Redesigning an antibody against salivary cystatin-L2

The target is salivary cystatin-L2 from Ixodes scapularis: ELALRGGYRERSNQDDPEYLELAHYATSTWSAQQPGKTHFDTVVEVLKVETQTVAGTNYRLTLKVAESTCELTSTYNKDTCQANANAAQRTCTTVIYRNLQGEKSISSFECAAA

The starting antibody Fv is: VH: QVQLVQSGAEVKKPGSSVKVSCKASGGFSILGTISWVRQAPGQGLEWMGSIDPEDGETNYAQKFQGRVTITADESTSTAYMELSSLRSEDTAVYYCARGDATAPLHWGQGTLVTVSS VL: DIQMTQSPSSVSASVGDRVTITCRASQGISKYLNWYQQKPGKAPKLLIYAASTLLSGVPSRFSGSGSGTDFTLTISSLQPEDFATYYCQQGYNGLTFGQGTKVEIK

Predicted structure:
């Protein structure tokens, strides 16, 4: 119920490891919850990073994602769970809320058809 | 865990400037804003300004606009606050704190700046 | 600038008492209101953010409420370690601290 202090602002350092960590968190977590999935999805590329301050931060990430080599029965690892060579890539937008203490949650995850 | 370590106490003459440093020992986070807050002896807390270390964007309290400059050096994970044209009422403990733009959360130990002739 | 007015300026209370501190903003700030505790010689400690969200490790006897312009910090049963000065702070536009409330144990 917080009123928004302002809109999203595009960040210039999209390669920062912390943004990539958020991307992998959202992609692996969301994909593990989808019906019919056998493998985690992984991040192919971070296309855009936007932030919005709300007593904590909303991160709006635009991502290329694809199915990874890692089965949902295993532990997701961003360094080893590579995209399958033939996996269709999708463009997705996710919003991640990180509260002031650093706790994360996924507010939305939406993908365009491949 | 975030630790903020500030530079040591300073004694300054009126009319001079002071520059206080604040090192984030675990590195800067993309998720943090660095704020500077001072407290004169026996007085309340007074926000001076803040910086987003990633892009250098600053926001200054109107009272300090024109006298304070806040910078950050991402390569050394160190933020700086410089206050110019010092006068005796600038004697205070100066804190840096990390949080978001709405809330300082993790605070440095404070730096006493004494302005006297 | 948004002004923050705390009341009372000080309170003297016994261990076990309920203590209530209020904070009023000069304009609407939604729930962008924080509460800090400060003991002599120490940096302030954030207790509550977003009006009512308690930080991990803060005792449950502390609670916050309010939205818009009127906010309250409550200590339900005062303990000896709670004597301190308490500050509210808005984070809606820039930052502004209230003038502080000193809580003294009788």
């Amino acid at each position: 119920e917080l009123a928004l202090r302002g809109g999203y602002r595009e960040r210039s350092n999209q390669d920062d490891p912390e943004y990539l960590e958020l991307a992998h968190y959202a992609t692996s977590t969301w994909s593990a919850q989808q019906p019919g999935k056998t493998h985690f999805d992984t991040v192919v590329e971070v296309l855009k990073v936007e932030t919005q301050t709300v007593a904590g931060t909303n991160y709006r990430l635009t991502l290329k994602v694809a199915e990874s080599t890692c089965e949902l029965t295993s532990t997701y690892n961003k360094d080893t769970c590579q995209a399958n060579a033939n996996a269709a890539q999708r463009t997705c937008t996710t919003v991640i809320y990180r509260n002031l203490q650093g706790e994360k949650s996924i507010s939305s995850f939406e993908c365009a058809a491949a | 865990q975030v630790q903020l370590v500030q530079s040591g106490a300073e004694v300054k003459k009126p009319g001079s400037s002071v520059k206080v440093s604040c090192k984030a020992s675990g590195g800067f986070s993309i998720l943090g804003t660095i704020s500077w807050v001072r407290q004169a002896p026996g007085q309340g807390l007074e926000w001076m300004g803040s910086i987003d270390p990633e892009d250098g964007e600053t926001n200054y309290a109107q009272k300090f606009q024109g006298r304070v400059t806040i910078t950050a050096d991402e390569s050394t994970s160190t933020a700086y606050m410089e206050l110019s044209s010092l006068r005796s009422e600038d004697t205070a403990v100066y804190y840096c704190a990390r949080g978001d733009a709405t809330a300082p959360l993790h605070w440095g130990q404070g730096t006493l700046v004494t302005v006297s002739s | 600038d948004i002004q923050m007015t705390q009341s009372p300026s000080s309170v003297s209370a016994s261990v076990g008492d309920r203590v209530t501190i209020t904070c009023r903003a000069s304009q609407g700030i939604s729930k962008y209101l924080n509460w800090y505790q400060q003991k002599p010689g120490k940096a302030p400690k954030l207790l509550i953010y977003a009006a009512s969200t308690l930080l991990s490790g803060v005792p449950s006897r502390f609670s916050g409420s309010g939205s818009g312009t009127d906010f309250t910090l409550t200590i339900s049963s005062l303990q000896p370690e709670d004597f301190a000065t308490y500050y509210c702070q808005q984070g809606y536009n820039g930052l502004t601290f209230g003038q502080g409330t000193k809580v003294e144990i009788k």

All structures and binding changes described here are computed predictions, not experimental observations.

Q: What do L:Y49I and L:S56Q do in round 1? (H: and L: mark the heavy and light chains, target residues have no prefix, and each chain is numbered sequentially.) Framework residue L:Tyr49 rests against the target's Leu100, and L:Ser56 grazes Gln101.

A: Predicted binding is greatly reduced, and the starting design remains the running best. The variant cannot be placed reliably on the target. Isoleucine may cover Leu100 less well than an aromatic ring, though either substitution could be responsible.

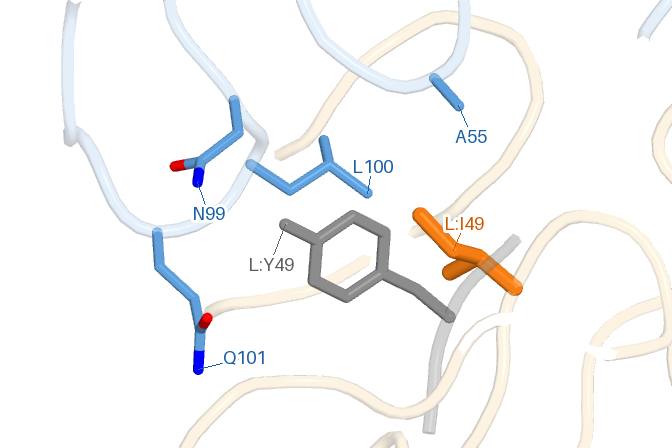
L:Y49I, with the old side chain in gray, the new one in orange, and target residues Ala55, Asn99, Leu100 and Gln101 in blue. These views use one predicted model apiece and draw its polar contacts as dashes; the text follows the consensus of the predictions, so the two can differ.

Q: Round 2 tries H:P53L and L:L95I, where neither original residue keeps contact with the target. Does that matter?

A: Predicted binding is essentially unchanged, and the pair is not kept. Neither new side chain engages the target. Elsewhere, H:Leu31 picks up Glu18 and Tyr19, while H:Asp100 loses Thr53 and H:Leu105 loses Leu100, perhaps an even trade.

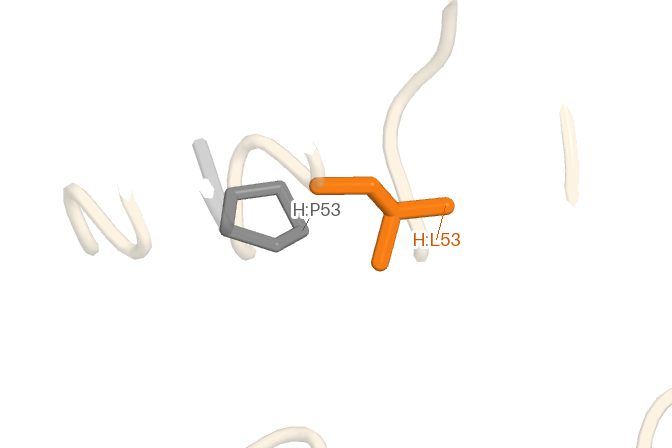
H:P53L, with no target residue near enough to draw.

Q: How do H:I30Y, H:E54H and L:Y32W fare together? H:Ile30 lies against Asp16, Glu18, Tyr19 and Tyr59. H:Glu54 forms a salt bridge with Arg11 and hydrogen bonds with Asn13 and Tyr19. L:Tyr32 contacts Leu2, Ala3, Arg5, Val54 and Ala55.

A: They are predicted to be severely damaging and are dropped. No dependable binding mode emerges. Histidine gives up the negative charge facing Arg11, and the bulkier tyrosine and tryptophan may crowd their sites, but these effects cannot be separated.

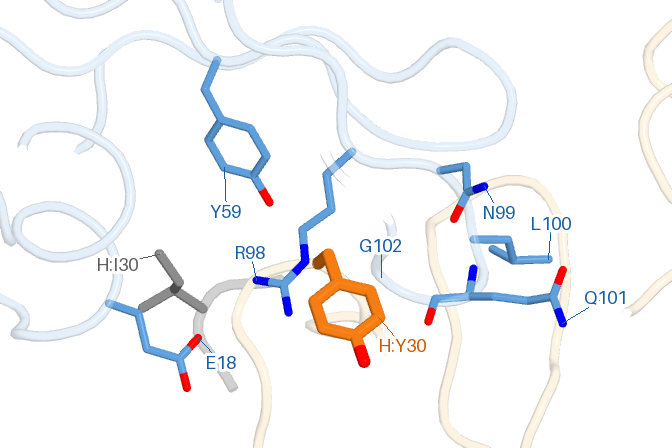
H:I30Y laid onto the earlier design's pose, near target residues including Glu18, Tyr59 and Arg98.

Q: What about H:I30K with H:G99L? Besides its packing, H:Ile30 hydrogen bonds to Glu18 through its backbone, while H:Gly99 has no lasting target contact.

A: This pair is expected to reduce affinity sharply, so the running best stands. The modelled complex is too uncertain to read. Lysine might seem a match for Asp16 and Glu18, but the site may need isoleucine's compact hydrophobic shape, or leucine may distort CDR-H3 where glycine fits.

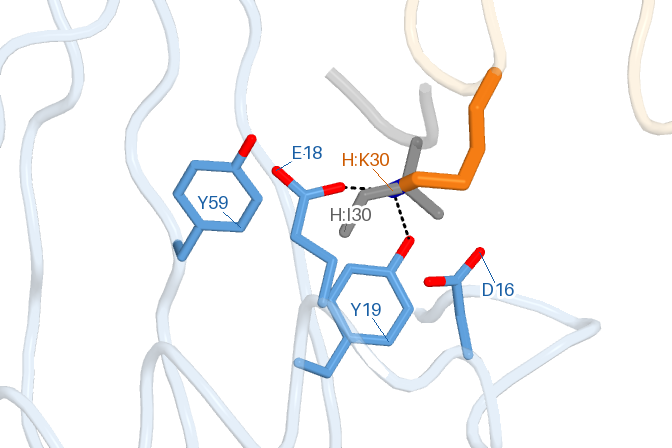
H:I30K beside Asp16, Glu18, Tyr19 and Tyr59.

Q: Round 5 combines H:L31V and H:G99T. H:Leu31 leans on Arg98, and H:Gly99 has no steady partner on the target. What follows?

A: Predicted binding is much reduced, and both are discarded. With no trustworthy pose, the cause is a guess: valine may be too short to reach the target, or the loop may depend on glycine's small size and flexibility, which would also fit round 4.

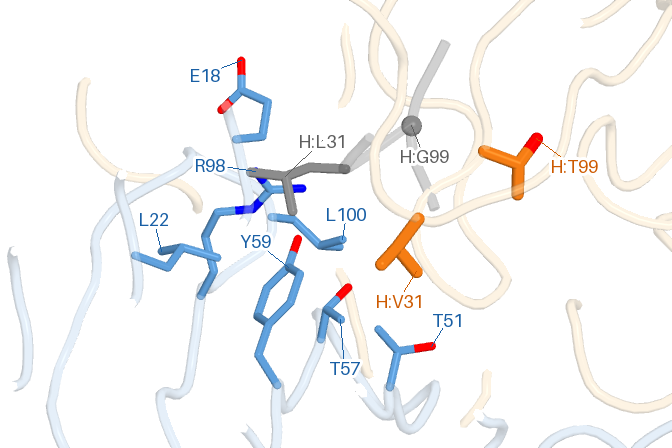
H:L31V and H:G99T, with target residues including Glu18, Leu22, Tyr59 and Arg98.

Q: What happens with H:G32E and H:L105V? H:Gly32 makes no consistent contact, and H:Leu105 touches Leu100.

A: The pair is predicted to boost binding and becomes part of the running best. H:Val105 still meets Leu100, and H:Glu32 just reaches Arg98, where opposite charges may help. H:Leu31 gains Glu18 and Tyr19 and H:Asp100 loses Thr53, but those shifts also appear in round 2 without benefit. Neither substitution can take sole credit.

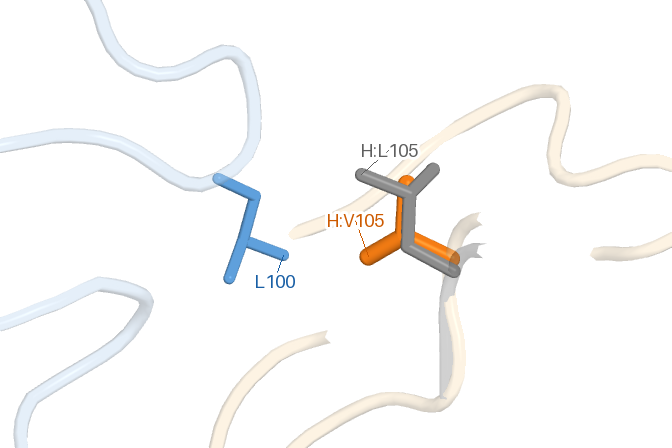
H:L105V next to Leu100.

Q: How does CDR-H3 respond to H:D100K and H:A101I? H:Asp100 hydrogen bonds to the Gly56 backbone and contacts Leu100, while H:Ala101 brushes Arg5 and Thr53.

A: The substitutions are predicted to diminish binding greatly and are not retained. The antibody has no convincing placement. Lysine cannot accept a hydrogen bond as aspartate does, and isoleucine may be too bulky for alanine's space.

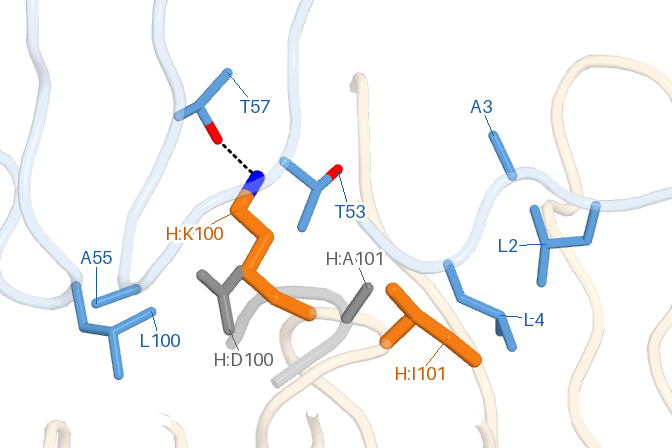
H:D100K and H:A101I, with target residues including Thr53, Ala55 and Leu100.

Q: Round 8 brings H:I30T and L:Y92N. H:Ile30 sits against Asp16, Glu18 and Tyr19, and L:Tyr92 lies on Arg5 and bonds to it through its backbone. What do smaller, polar residues do here?

A: They are predicted to be highly damaging, and the running best stays. The pose shifts. H:Thr30 hydrogen bonds to Glu18 but loses the packing, L:Asn92 only skims Leu4, and H:Ser29 and H:Leu31 both let go of Glu18. A loosened hold on both the Glu18 helix and Arg5 is a likely cause.

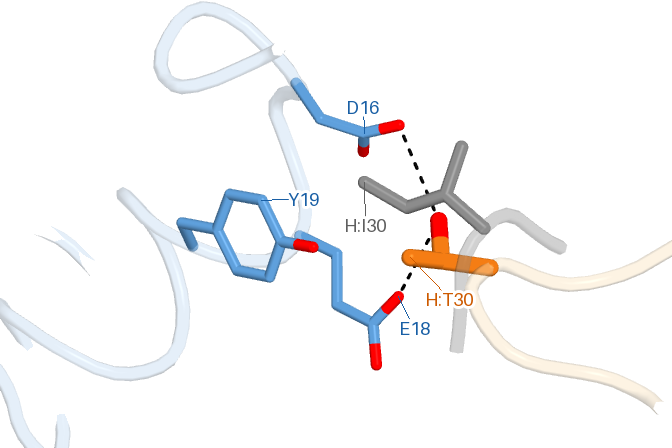
H:I30T beside Asp16, Glu18 and Tyr19.

Q: What comes of H:D55F with L:Y92K? H:Asp55 forms salt bridges with Arg9 and Arg11, and L:Tyr92 contacts Arg5.

A: Predicted binding is strongly reduced, so neither is kept. H:Phe55 lies against Arg9, Arg11 and Ser12 but cannot pair with the arginines' charge. L:Lys92 keeps the backbone bond to Arg5 without the packing, and CDR-H1 loses its hydrogen bonds to Glu18. Removing an acid and adding a base probably suits this arginine-rich surface poorly.

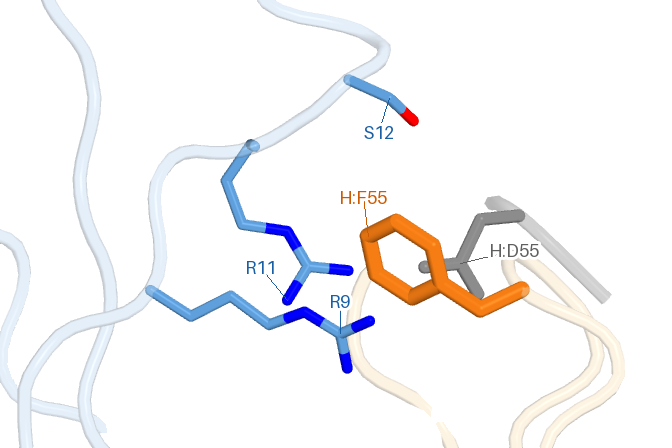
H:D55F with Arg9, Arg11 and Ser12.

Q: And H:D100L, L:K31F and L:L55N in round 10? H:Asp100 engages Gly56 and Leu100, L:Lys31 grazes Leu2, and L:Leu55 rests on Gln101.

A: The trio is expected to reduce affinity substantially and is set aside. There is no reliable complex to inspect. As in round 7, losing aspartate's bond to Gly56 is a plausible cause, though other substitutions accompany it both times.

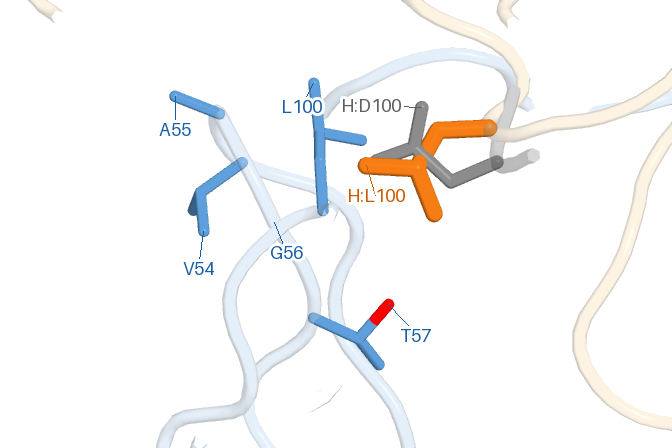
H:D100L near Val54, Ala55, Gly56, Thr57 and Leu100.

Q: What does H:F28L do alone? H:Phe28 has only a glancing contact with Glu18.

A: Predicted binding is improved, and H:Leu28 joins the running best. It hardly touches Glu18 either, but H:Glu32 now forms a salt bridge with Arg98. The benefit therefore looks indirect, with the smaller side chain perhaps letting CDR-H1 settle differently.

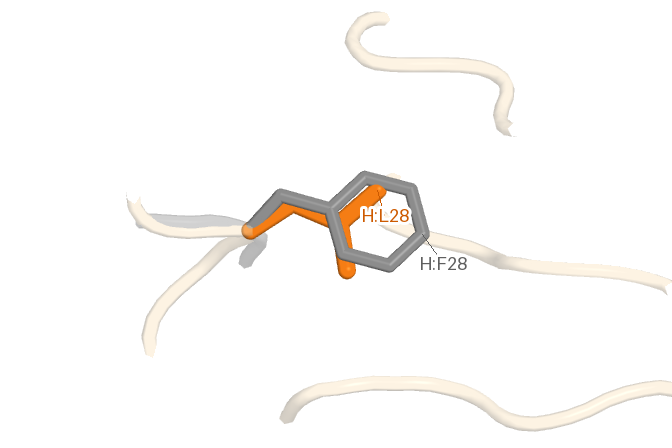
H:F28L, with no target residue within drawing range.

Q: Round 12 pairs H:E32D with H:P53L. H:Glu32 is salt-bridged to Arg98, and H:Pro53 has no regular target contact. What is the effect?

A: The pair is predicted to be tolerated, with no clear gain, and is not carried forward. H:Asp32 keeps the salt bridge, suggesting that charge matters more than length here, and H:Leu53 finds no partner. Hydrogen bonds from the H:Leu31 backbone to Tyr59 and from H:Glu54 to Tyr19 disappear at little apparent net cost.

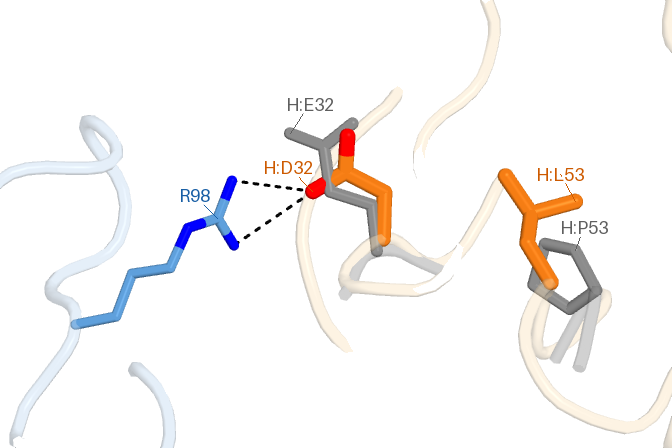
H:E32D and H:P53L, shown with Arg98.

Q: How about H:E54D, L:Y32F and L:N93S? H:Glu54 engages Arg11, Asn13 and Tyr19. L:Tyr32 touches Leu2, Arg5, Val54 and Ala55 and hydrogen bonds to the Ala3 backbone. L:Asn93 has no stable contact.

A: Together they are expected to enhance affinity, and all three enter the running best. H:Asp54 preserves the Arg11 salt bridge and still bonds to Asn13 and Tyr19. L:Phe32 nestles against Ala3, Leu4, Arg5 and Val54, while L:Ser93 stays out of contact. The hydrogen bond to Ala3 is lost, as is the one from L:Tyr92 to Arg5. The shorter acid or less polar ring may fit better, but the contacts do not clearly explain the gain.

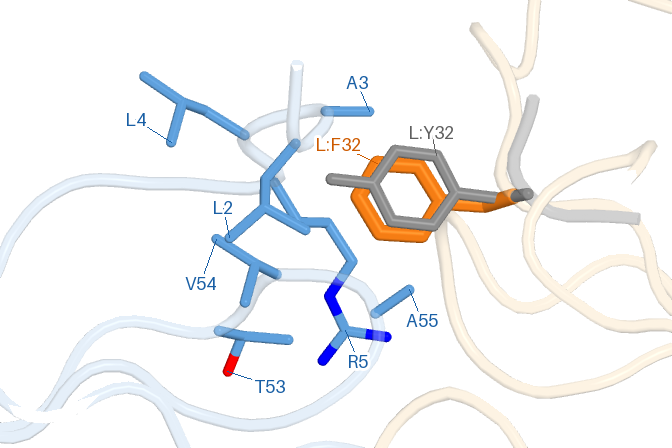
L:Y32F among target residues including Ala3, Leu4, Arg5 and Val54.

Q: What if H:L31F accompanies two reversions, H:V105L and L:F32Y? H:Leu31 now contacts Glu18, Tyr19, Leu22, Tyr59 and Arg98. H:Val105 meets Leu100, and L:Phe32 covers Ala3 through Arg5 and Val54.

A: This combination is predicted to diminish binding and is dropped. H:Phe31 and H:Leu105 keep the same partners, L:Tyr32 bonds to the Ala3 and Arg5 backbones, and L:Tyr92 regains its Arg5 bond. However, H:Glu32 loses its salt bridge to Arg98. The neighboring phenylalanine may disturb that pairing, at a cost the added hydrogen bonds do not repay.

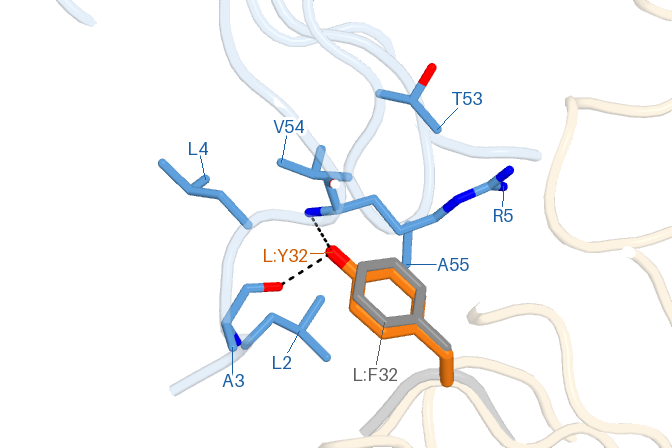
L:F32Y with target residues including Leu2, Ala3, Arg5 and Val54.

Q: Round 15 makes H:T102D and L:F32I. H:Thr102 and L:Phe32 both touch Arg5, and the ring also reaches Ala3, Leu4 and Val54. How does it go?

A: Predicted binding is reduced, leaving the running best as it is. H:Asp102 gains a salt bridge with Arg5, but L:Ile32 no longer reaches Leu4 or Val54. The lost aromatic packing may outweigh the new charge pair, although neither substitution is tested alone.

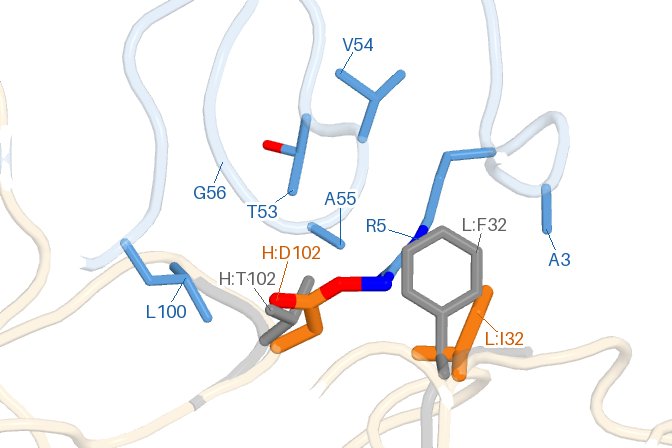
L:F32I and H:T102D near target residues including Ala3, Arg5 and Val54.

The best design overall comes from round 13 and carries H:F28L, H:G32E, H:E54D, H:L105V, L:Y32F and L:N93S. Its predicted binding is greatly improved over the start, and its interface is modelled with confidence.

Its sequence is: VH: QVQLVQSGAEVKKPGSSVKVSCKASGGLSILETISWVRQAPGQGLEWMGSIDPDDGETNYAQKFQGRVTITADESTSTAYMELSSLRSEDTAVYYCARGDATAPVHWGQGTLVTVSS VL: DIQMTQSPSSVSASVGDRVTITCRASQGISKFLNWYQQKPGKAPKLLIYAASTLLSGVPSRFSGSGSGTDFTLTISSLQPEDFATYYCQQGYSGLTFGQGTKVEIK

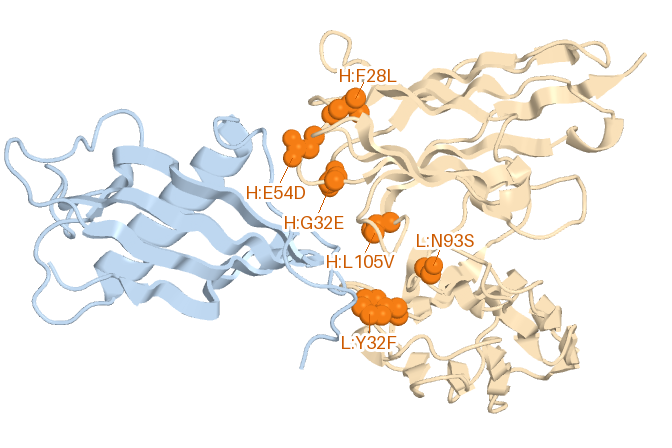
The whole final complex, with the target pale blue, the binder pale orange, and side chains that differ from the start as orange spheres.

The predictions favor acids facing this target's arginines. H:Asp52, H:Asp54, H:Asp55 and H:Glu57 gather around Arg9 and Arg11, and either glutamate or aspartate at H:32 pairs with Arg98, apparently helped by leucine at H:28. Against the helix carrying Glu18, Tyr19 and Leu22, they favor aliphatic H:Ile30 and H:Leu31, with H:Ser29 hydrogen bonding to Glu18. An aromatic ring at L:32, phenylalanine in the best design, covers Ala3 through Arg5 and Val54. H:Val105 and L:Tyr49 give Leu100 a hydrophobic surface, L:Leu55 meets Gln101, and H:Asp100 bonds to the Gly56 backbone.

The warnings are less certain, since all come from combined substitutions. The predictions argue against removing the acids at H:54, H:55 or H:100, putting polar or aromatic residues at H:30, resizing H:Leu31, enlarging H:Gly99, or trading the rings at L:32 and L:49 for isoleucine. They give little reason to add a hydrogen bond or salt bridge at the expense of existing packing or charge pairs.